# Editing a minibinder against adenovirus E4 34K

The surface our binder covered was a patch of strands and neighboring loops, with hydrophobic side chains lying among polar and charged ones. It belonged to E4 34K from bottlenose dolphin adenovirus 1, and the binder was a helical minibinder of 93 residues.

The target sequence, possibly a single domain: MNTKTKVLKPSNCVEMHLGEKSLSPIICKNSIHARTEEYVVVTKTRGFNYKFDIALVIPPGYYATVSLSSVFQRRDLVHSCDYNLFQGYIRTLQLFIHALDTVIIPRGTTICEVSLHPQK

The starting binder: GAGLIRFLYQLLRQVDRENIDKLDEAKFEDLEAQAKKHGKDGQKMARILRKAKKEKDDKKYDKLQEELEDAVREFLNSKPPEELDAAFAEANQ

Computed backbone of the complex, before any changes:
Amino acid sequence: MNTKTKVLKPSNCVEMHLGEKSLSPIICKNSIHARTEEYVVVTKTRGFNYKFDIALVIPPGYYATVSLSSVFQRRDLVHSCDYNLFQGYIRTLQLFIHALDTVIIPRGTTICEVSLHPQK
Amino acid sequence: GAGLIRFLYQLLRQVDRENIDKLDEAKFEDLEAQAKKHGKDGQKMARILRKAKKEKDDKKYDKLQEELEDAVREFLNSKPPEELDAAFAEANQ
Repeated sequence: MNTKTKVLKPSNCVEMHLGEKSLSPIICKNSIHARTEEYVVVTKTRGFNYKFDIALVIPPGYYATVSLSSVFQRRDLVHSCDYNLFQGYIRTLQLFIHALDTVIIPRGTTICEVSLHPQK
Repeated sequence: GAGLIRFLYQLLRQVDRENIDKLDEAKFEDLEAQAKKHGKDGQKMARILRKAKKEKDDKKYDKLQEELEDAVREFLNSKPPEELDAAFAEANQ
């Protein structure tokens, strides 16, 4: 069975190719907010690389930033290492997170924000 | 319900090197017994916990801690989402 991939091309946001495990991201004005596809366990200070079943396409003349979603409610305990993505096909959206104390994050939690920006 | 979530938090916190070394054998055996109540997944968690209690090498201990975290993640993701969502909502009150 071929993987069913859904393509979303919002007008001011990054193009997304959603795999079967992906929950549809929330689309905002200039950004998208990806949701956890499973229960996530994060413990103190050890970094955790969460990989979404989402590919991104960054168009020429733009770059994207990846960060912890502004609506994620446990930002008191969970922090991210924000980073930029440059033009091209990004096979796997990743979020690098660490926790100040043990946190179990339920499936479907809005956790990752991807914002598209024009290059100067 | 909520008891499961609290138990999983207790389990994950007790596997920290400093905490597990302070846990007396009776309390450790109780934690181990609680884990075993959860079928094969729980028995796996209990085995990892016992190995971690005995492990003296810091690098091997870190790997056992990672294995326990993975086992808890697998356990959580093997359950119906609606069952867990209700338990989490109750536990976070």

Every structure and binding effect here was computed rather than measured. Each design was made from the best design so far and compared with it.

## Tyr9 to Leu, Val72 to Ile and Pro81 to Val

We began with three edits together. Binder Tyr9, in helix 1, lay against target Thr102, Val103 and Ile104, hydrogen bonding to the Ile104 backbone. Binder Val72, in helix 5, grazed target Val41, and Pro81, in helix 6, met target Arg107.

The prediction was that this variant should bind less tightly than the start, which we kept. Leu9 touched only Ile104, while the other edited positions kept their contacts. Losing the tyrosine was the likeliest cause, though that edit was never isolated.

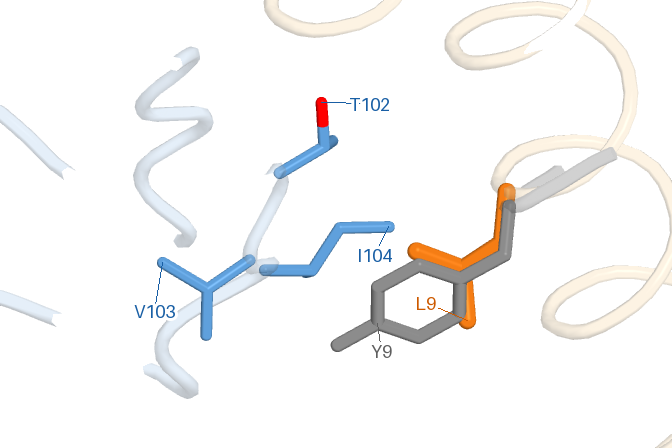
Tyr9 to Leu, with the old side chain gray, the new one orange, and target Thr102, Val103 and Ile104 blue. Throughout, dashed lines are the polar contacts of just the one model drawn; only those that persist from model to model count as bonds in the text.

## Phe88 to Tyr

In helix 6, binder Phe88 rested on target Tyr39, Ile104 and Pro106. When tyrosine went into that position, predicted affinity rose, and the edit was carried forward.

The ring kept the same partners and added a hydrogen bond to the Ile104 backbone. Tyrosine is phenylalanine with a hydroxyl, so that bond probably supplied the gain, even as binder Leu12 and Leu76 lost touch with Ile104.

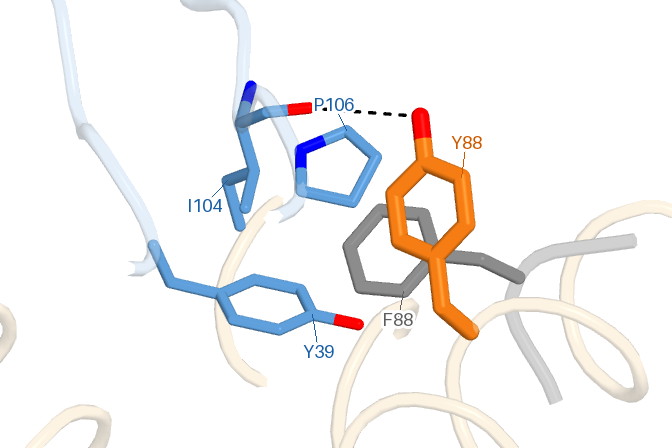
Phe88 to Tyr beside target Tyr39, Ile104 and Pro106.

## Arg73 to Lys

Binder Arg73, in helix 5, lay against target Val41 and Phe48 and hydrogen bonded to the Val41 backbone, close to the like charge of target Arg46. The lysine edit was classed as reducing predicted affinity, so arginine stayed.

Lysine traded those contacts for a salt bridge with target Glu38, and binder Asp70 lost its bridge to Arg46. Arginine's broad, flat tip apparently offered something that positive charge alone could not.

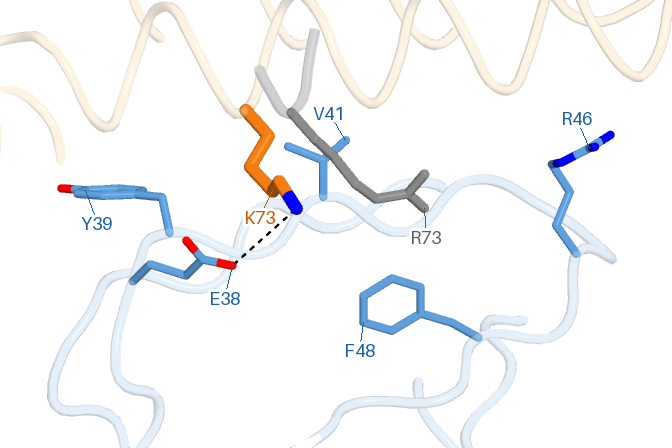
Arg73 to Lys among target Glu38, Tyr39, Val41, Arg46 and Phe48.

## Glu69 to Val

One turn back, binder Glu69 hydrogen bonded to target Thr43 and Thr45 and formed a salt bridge with Arg46. Here it was the valine variant being assessed, and its computed binding was on par with the best design so far. We kept glutamate.

Valine settled against target Val41, while binder Leu12 and Leu76 regained target Ile104. Hydrophobic contact may have made up for the lost polar bonds.

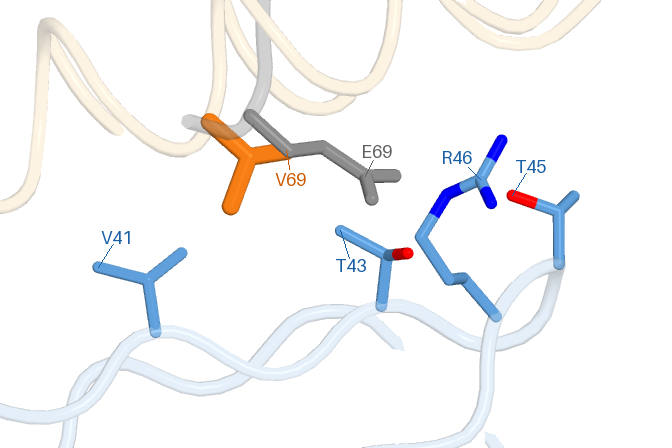
Glu69 to Val with target Val41, Thr43, Thr45 and Arg46.

## Glu82 to Gln

Let's talk about glutamine in place of binder Glu82, a helix 6 residue that only brushed target Arg107. Predicted binding hardly changed, and the edit was left behind.

Glutamine made no lasting target contact, and the original charge had probably contributed little.

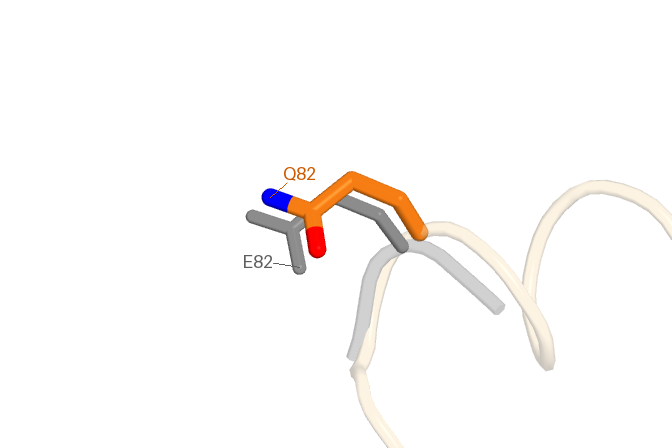
Glu82 to Gln, with no target residue near enough to draw.

## Glu66 to Gln, Arg73 to Lys and Asp85 to Tyr

In binder helix 5, Glu66 formed a salt bridge with target Arg46, and Arg73 held target Val41 and Phe48. In helix 6, Asp85 hydrogen bonded to target Tyr39 and paired with Arg107. In the modelled complex, the triple variant bound far less favorably and was dropped.

Gln66 hydrogen bonded to Arg46, Lys73 shifted to target Glu38 and Tyr39, and Tyr85 found no steady partner. The lysine had already been costly alone, and the other edits may have deepened the loss.

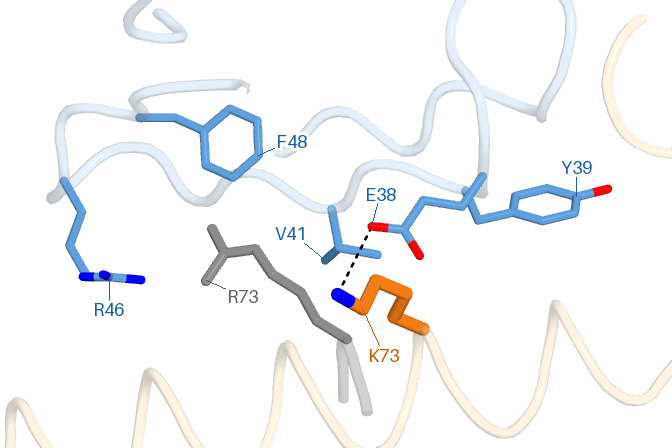
The Arg73 to Lys edit of this design, with target Glu38, Tyr39, Val41, Arg46 and Phe48.

## Arg13 to Thr

Back in helix 1, binder Arg13 made a salt bridge with target Asp101. The threonine variant was expected to bind about as well as the best design so far, which stayed in place.

Threonine lost that contact, while binder Gln65 gained a hydrogen bond to target Thr45. Either this compensated, or the bridge was worth little, as is common where water competes for charges.

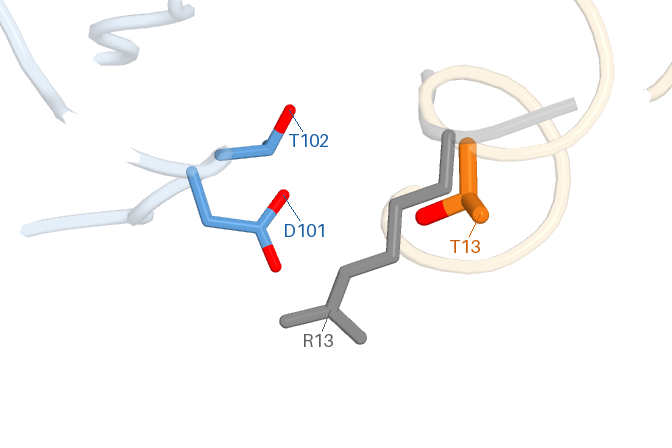
Arg13 to Thr near target Asp101 and Thr102.

## Leu76 to Ala

Binder Leu76, in helix 5, leaned on target Tyr39. With alanine put there, computed affinity fell, so we kept leucine.

Alanine had no steady hold on the target, and binder Glu69 lost its salt bridge to target Arg46. A methyl group was probably too short to cover the Tyr39 ring.

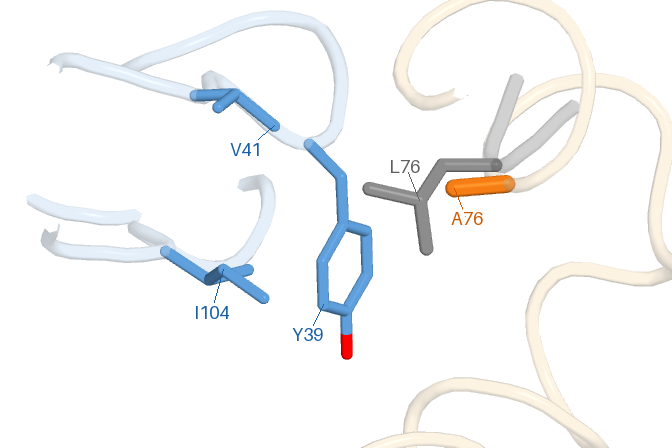
Leu76 to Ala with target Tyr39, Val41 and Ile104.

## Asp85 to Tyr

This time binder Asp85, the partner of target Tyr39 and Arg107, became tyrosine on its own. The prediction classed the edit as affinity-reducing, and aspartate stayed.

Tyr85 made no stable contact. Target Tyr39 also lost its hydrogen bond with the backbone of binder Leu84 and its packing with binder Tyr88. A small carboxylate seemed to suit this spot, since it could both accept a hydrogen bond and pair with arginine.

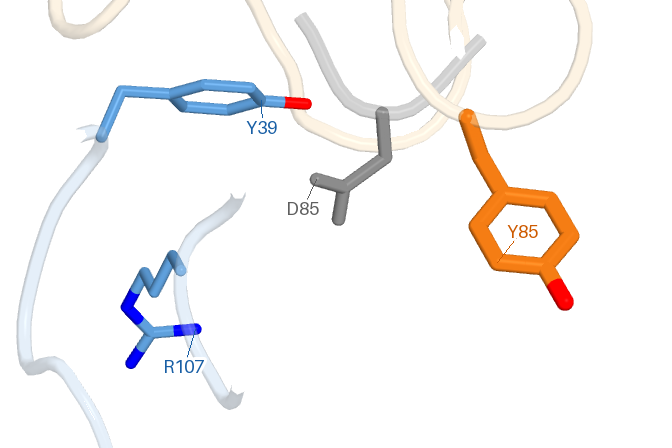
Asp85 to Tyr beside target Tyr39 and Arg107.

## Asp16 to Ser, Asn77 to Tyr and Asp85 to Val

Binder Asp16, in a loop, skimmed target Lys44 and Thr45. Binder Asn77, in helix 5, touched target Glu38 and hydrogen bonded to the Tyr39 backbone, while binder Asp85 held Tyr39 and Arg107. The three edits were assessed together, and predicted binding was far weaker. None was kept.

The variant could not be placed reliably on the target, so there were no new contacts to interpret. Removing polar partners of Tyr39 was a plausible cause, but no single edit could be blamed.

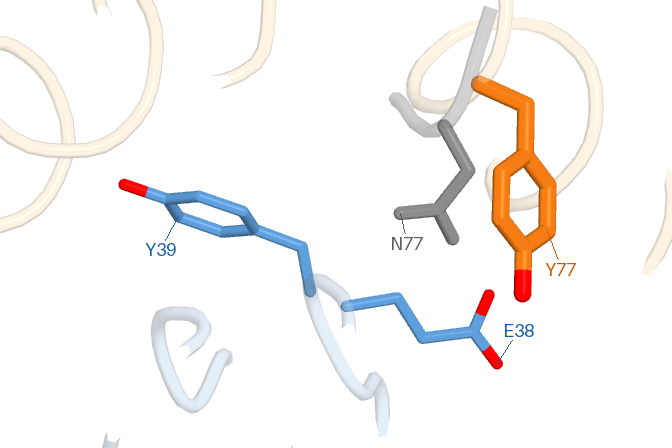
Asn77 to Tyr near target Glu38 and Tyr39, with the variant laid onto the earlier design's pose.

## Leu84 to Ile

Let's turn to isoleucine in place of binder Leu84, in helix 6, which met target Tyr39 through packing and a backbone hydrogen bond. The edit helped predicted binding and joined Tyr88 in the best design so far.

Ile84 kept the packing without the hydrogen bond, and binder Leu12 and Leu76 returned to target Ile104. The different branching may have seated the helices better, but those returns also appeared in designs that did not improve, so the contacts did not fully explain the gain.

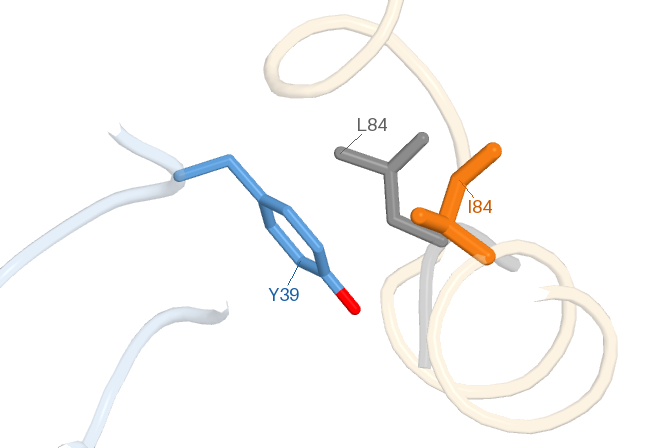
Leu84 to Ile beside target Tyr39.

## Tyr88 to Phe

Binder Tyr88, still packed against the target and bonded to its Ile104 backbone, now went back to phenylalanine. In the modelled complex, this variant bound far less favorably, and tyrosine stayed.

Phenylalanine still touched target Tyr39, Ile104 and Pro106, but the hydrogen bond was gone. We had now seen the swap in both directions, and both pointed to the hydroxyl.

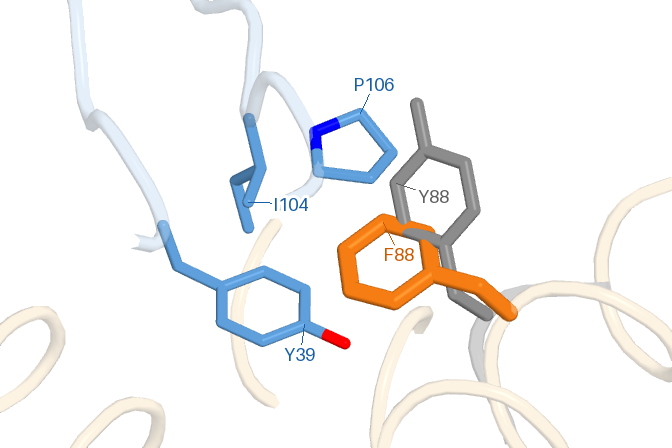
Tyr88 to Phe with target Tyr39, Ile104 and Pro106.

## Ile5 to Met, Glu66 to Lys and Pro81 to Lys

Binder Ile5, in helix 1, had no regular target contact, while binder Glu66 lay against target Arg46 and binder Pro81 grazed target Arg107. This variant was expected to bind more tightly than the best design so far, and all three edits were carried forward.

Met5 just reached target Ile104, Lys66 lay along Arg46, and Lys81 rested on Arg107. Binder Arg73 also gained packing with target Val41. Lysine beside arginine may surprise you, but its long carbon chain can pack while its charge points into water. That may have helped, though the credit belonged to the set.

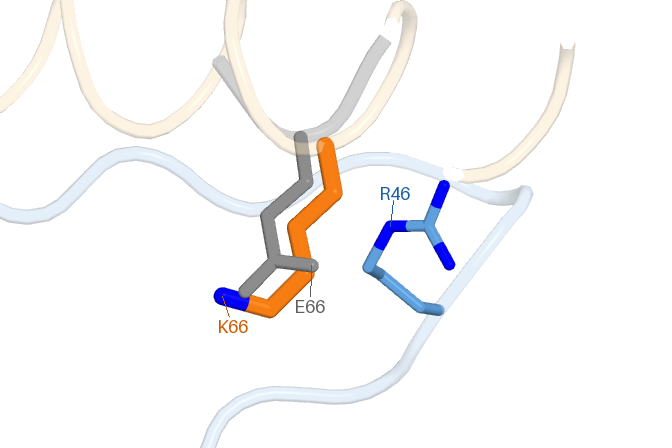
Glu66 to Lys beside target Arg46.

## Gln10 to Leu

Binder Gln10, in helix 1, had no steady partner on the target. When leucine was put in, predicted affinity held, and we stayed with glutamine.

Leucine found no partner either, so its hydrophobic surface presumably had nothing to cover.

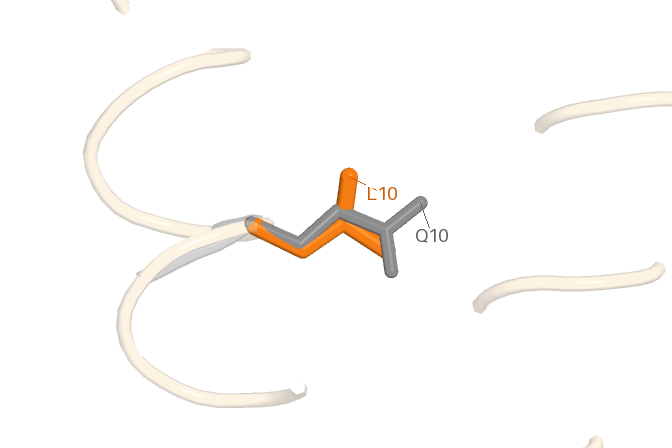
Gln10 to Leu, with no target residue within drawing distance.

## Ile84 to Lys

Binder Ile84 sat against target Tyr39. The lysine edit was classed as sharply reducing predicted affinity, and isoleucine stayed.

Lysine lost hold of the target, and binder Asp62, Gln65 and Arg73 lost contacts too. Replacing a hydrophobic side chain with a charged one here probably disturbed how the whole binder sat.

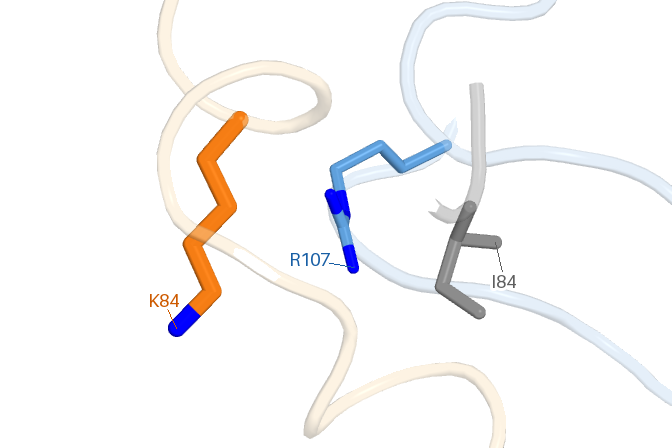
Ile84 to Lys near target Arg107, with the old binder laid onto the new pose.

## Glu69 to Trp

Binder Glu69 now hydrogen bonded to target Thr43 and paired with Arg46. This time it was tryptophan being assessed, and computed binding was weaker, so glutamate remained.

Trp69 lay against target Val41, Arg46 and Phe48 and hydrogen bonded to the Val41 backbone, while binder Arg73 lost its own bond there. Since valine had been tolerated earlier, bulk and competition with Arg73 seemed likelier causes than the missing charge.

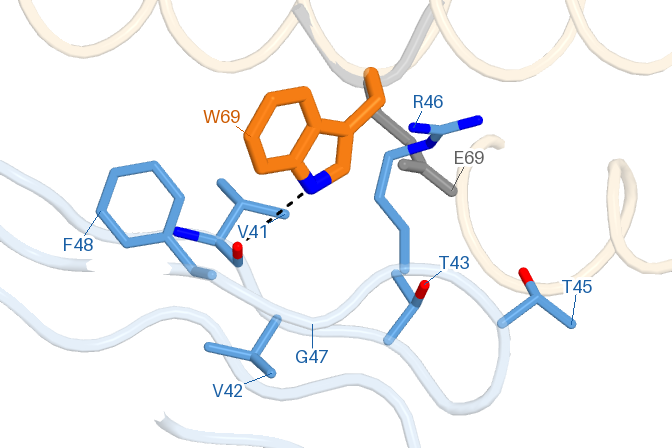
Glu69 to Trp among target Val41, Val42, Thr43, Thr45, Arg46, Gly47 and Phe48.

## What this target wanted from a binder

The overall best design carried Ile5 to Met, Glu66 to Lys, Pro81 to Lys, Leu84 to Ile and Phe88 to Tyr. It was predicted to bind far better than the start, with a confidently modelled interface.

Its sequence: GAGLMRFLYQLLRQVDRENIDKLDEAKFEDLEAQAKKHGKDGQKMARILRKAKKEKDDKKYDKLQKELEDAVREFLNSKPKEEIDAAYAEANQ

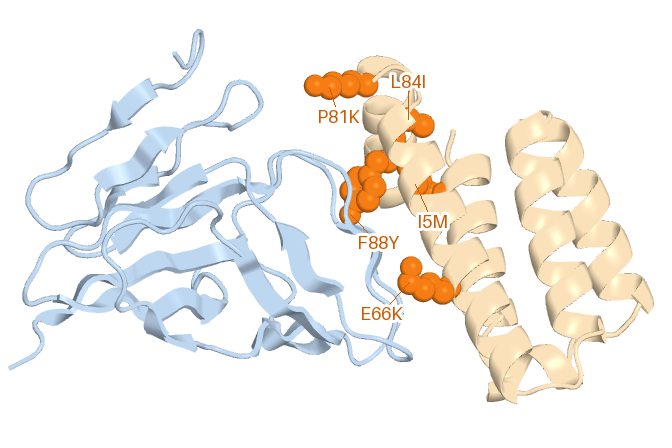
The whole final complex, with the target pale blue, the binder pale orange, and side chains that differ from the start as orange spheres.

The predictions favored a binder that closed around target Tyr39 and Ile104 and hydrogen bonded to the target's backbone. On the binder, that meant tyrosine at 88 for its ring and hydroxyl, isoleucine at 84 and leucine at 76 for hydrophobic cover, aspartate at 85 for target Tyr39 and Arg107, and arginine at 73 for target Val41 and Phe48. Binder Tyr9 and Asn77 also bonded to the backbone and looked worth keeping, though they were edited only in groups. Likewise, Met5, Lys66 and Lys81 were favored only as a set.

The predictions tolerated the edits tried at binder positions 10, 13 and 82, and either glutamate or valine at 69. They argued against tryptophan at 69, lysine at 73 or 84, alanine at 76, tyrosine at 85, and removing the hydroxyl at 88.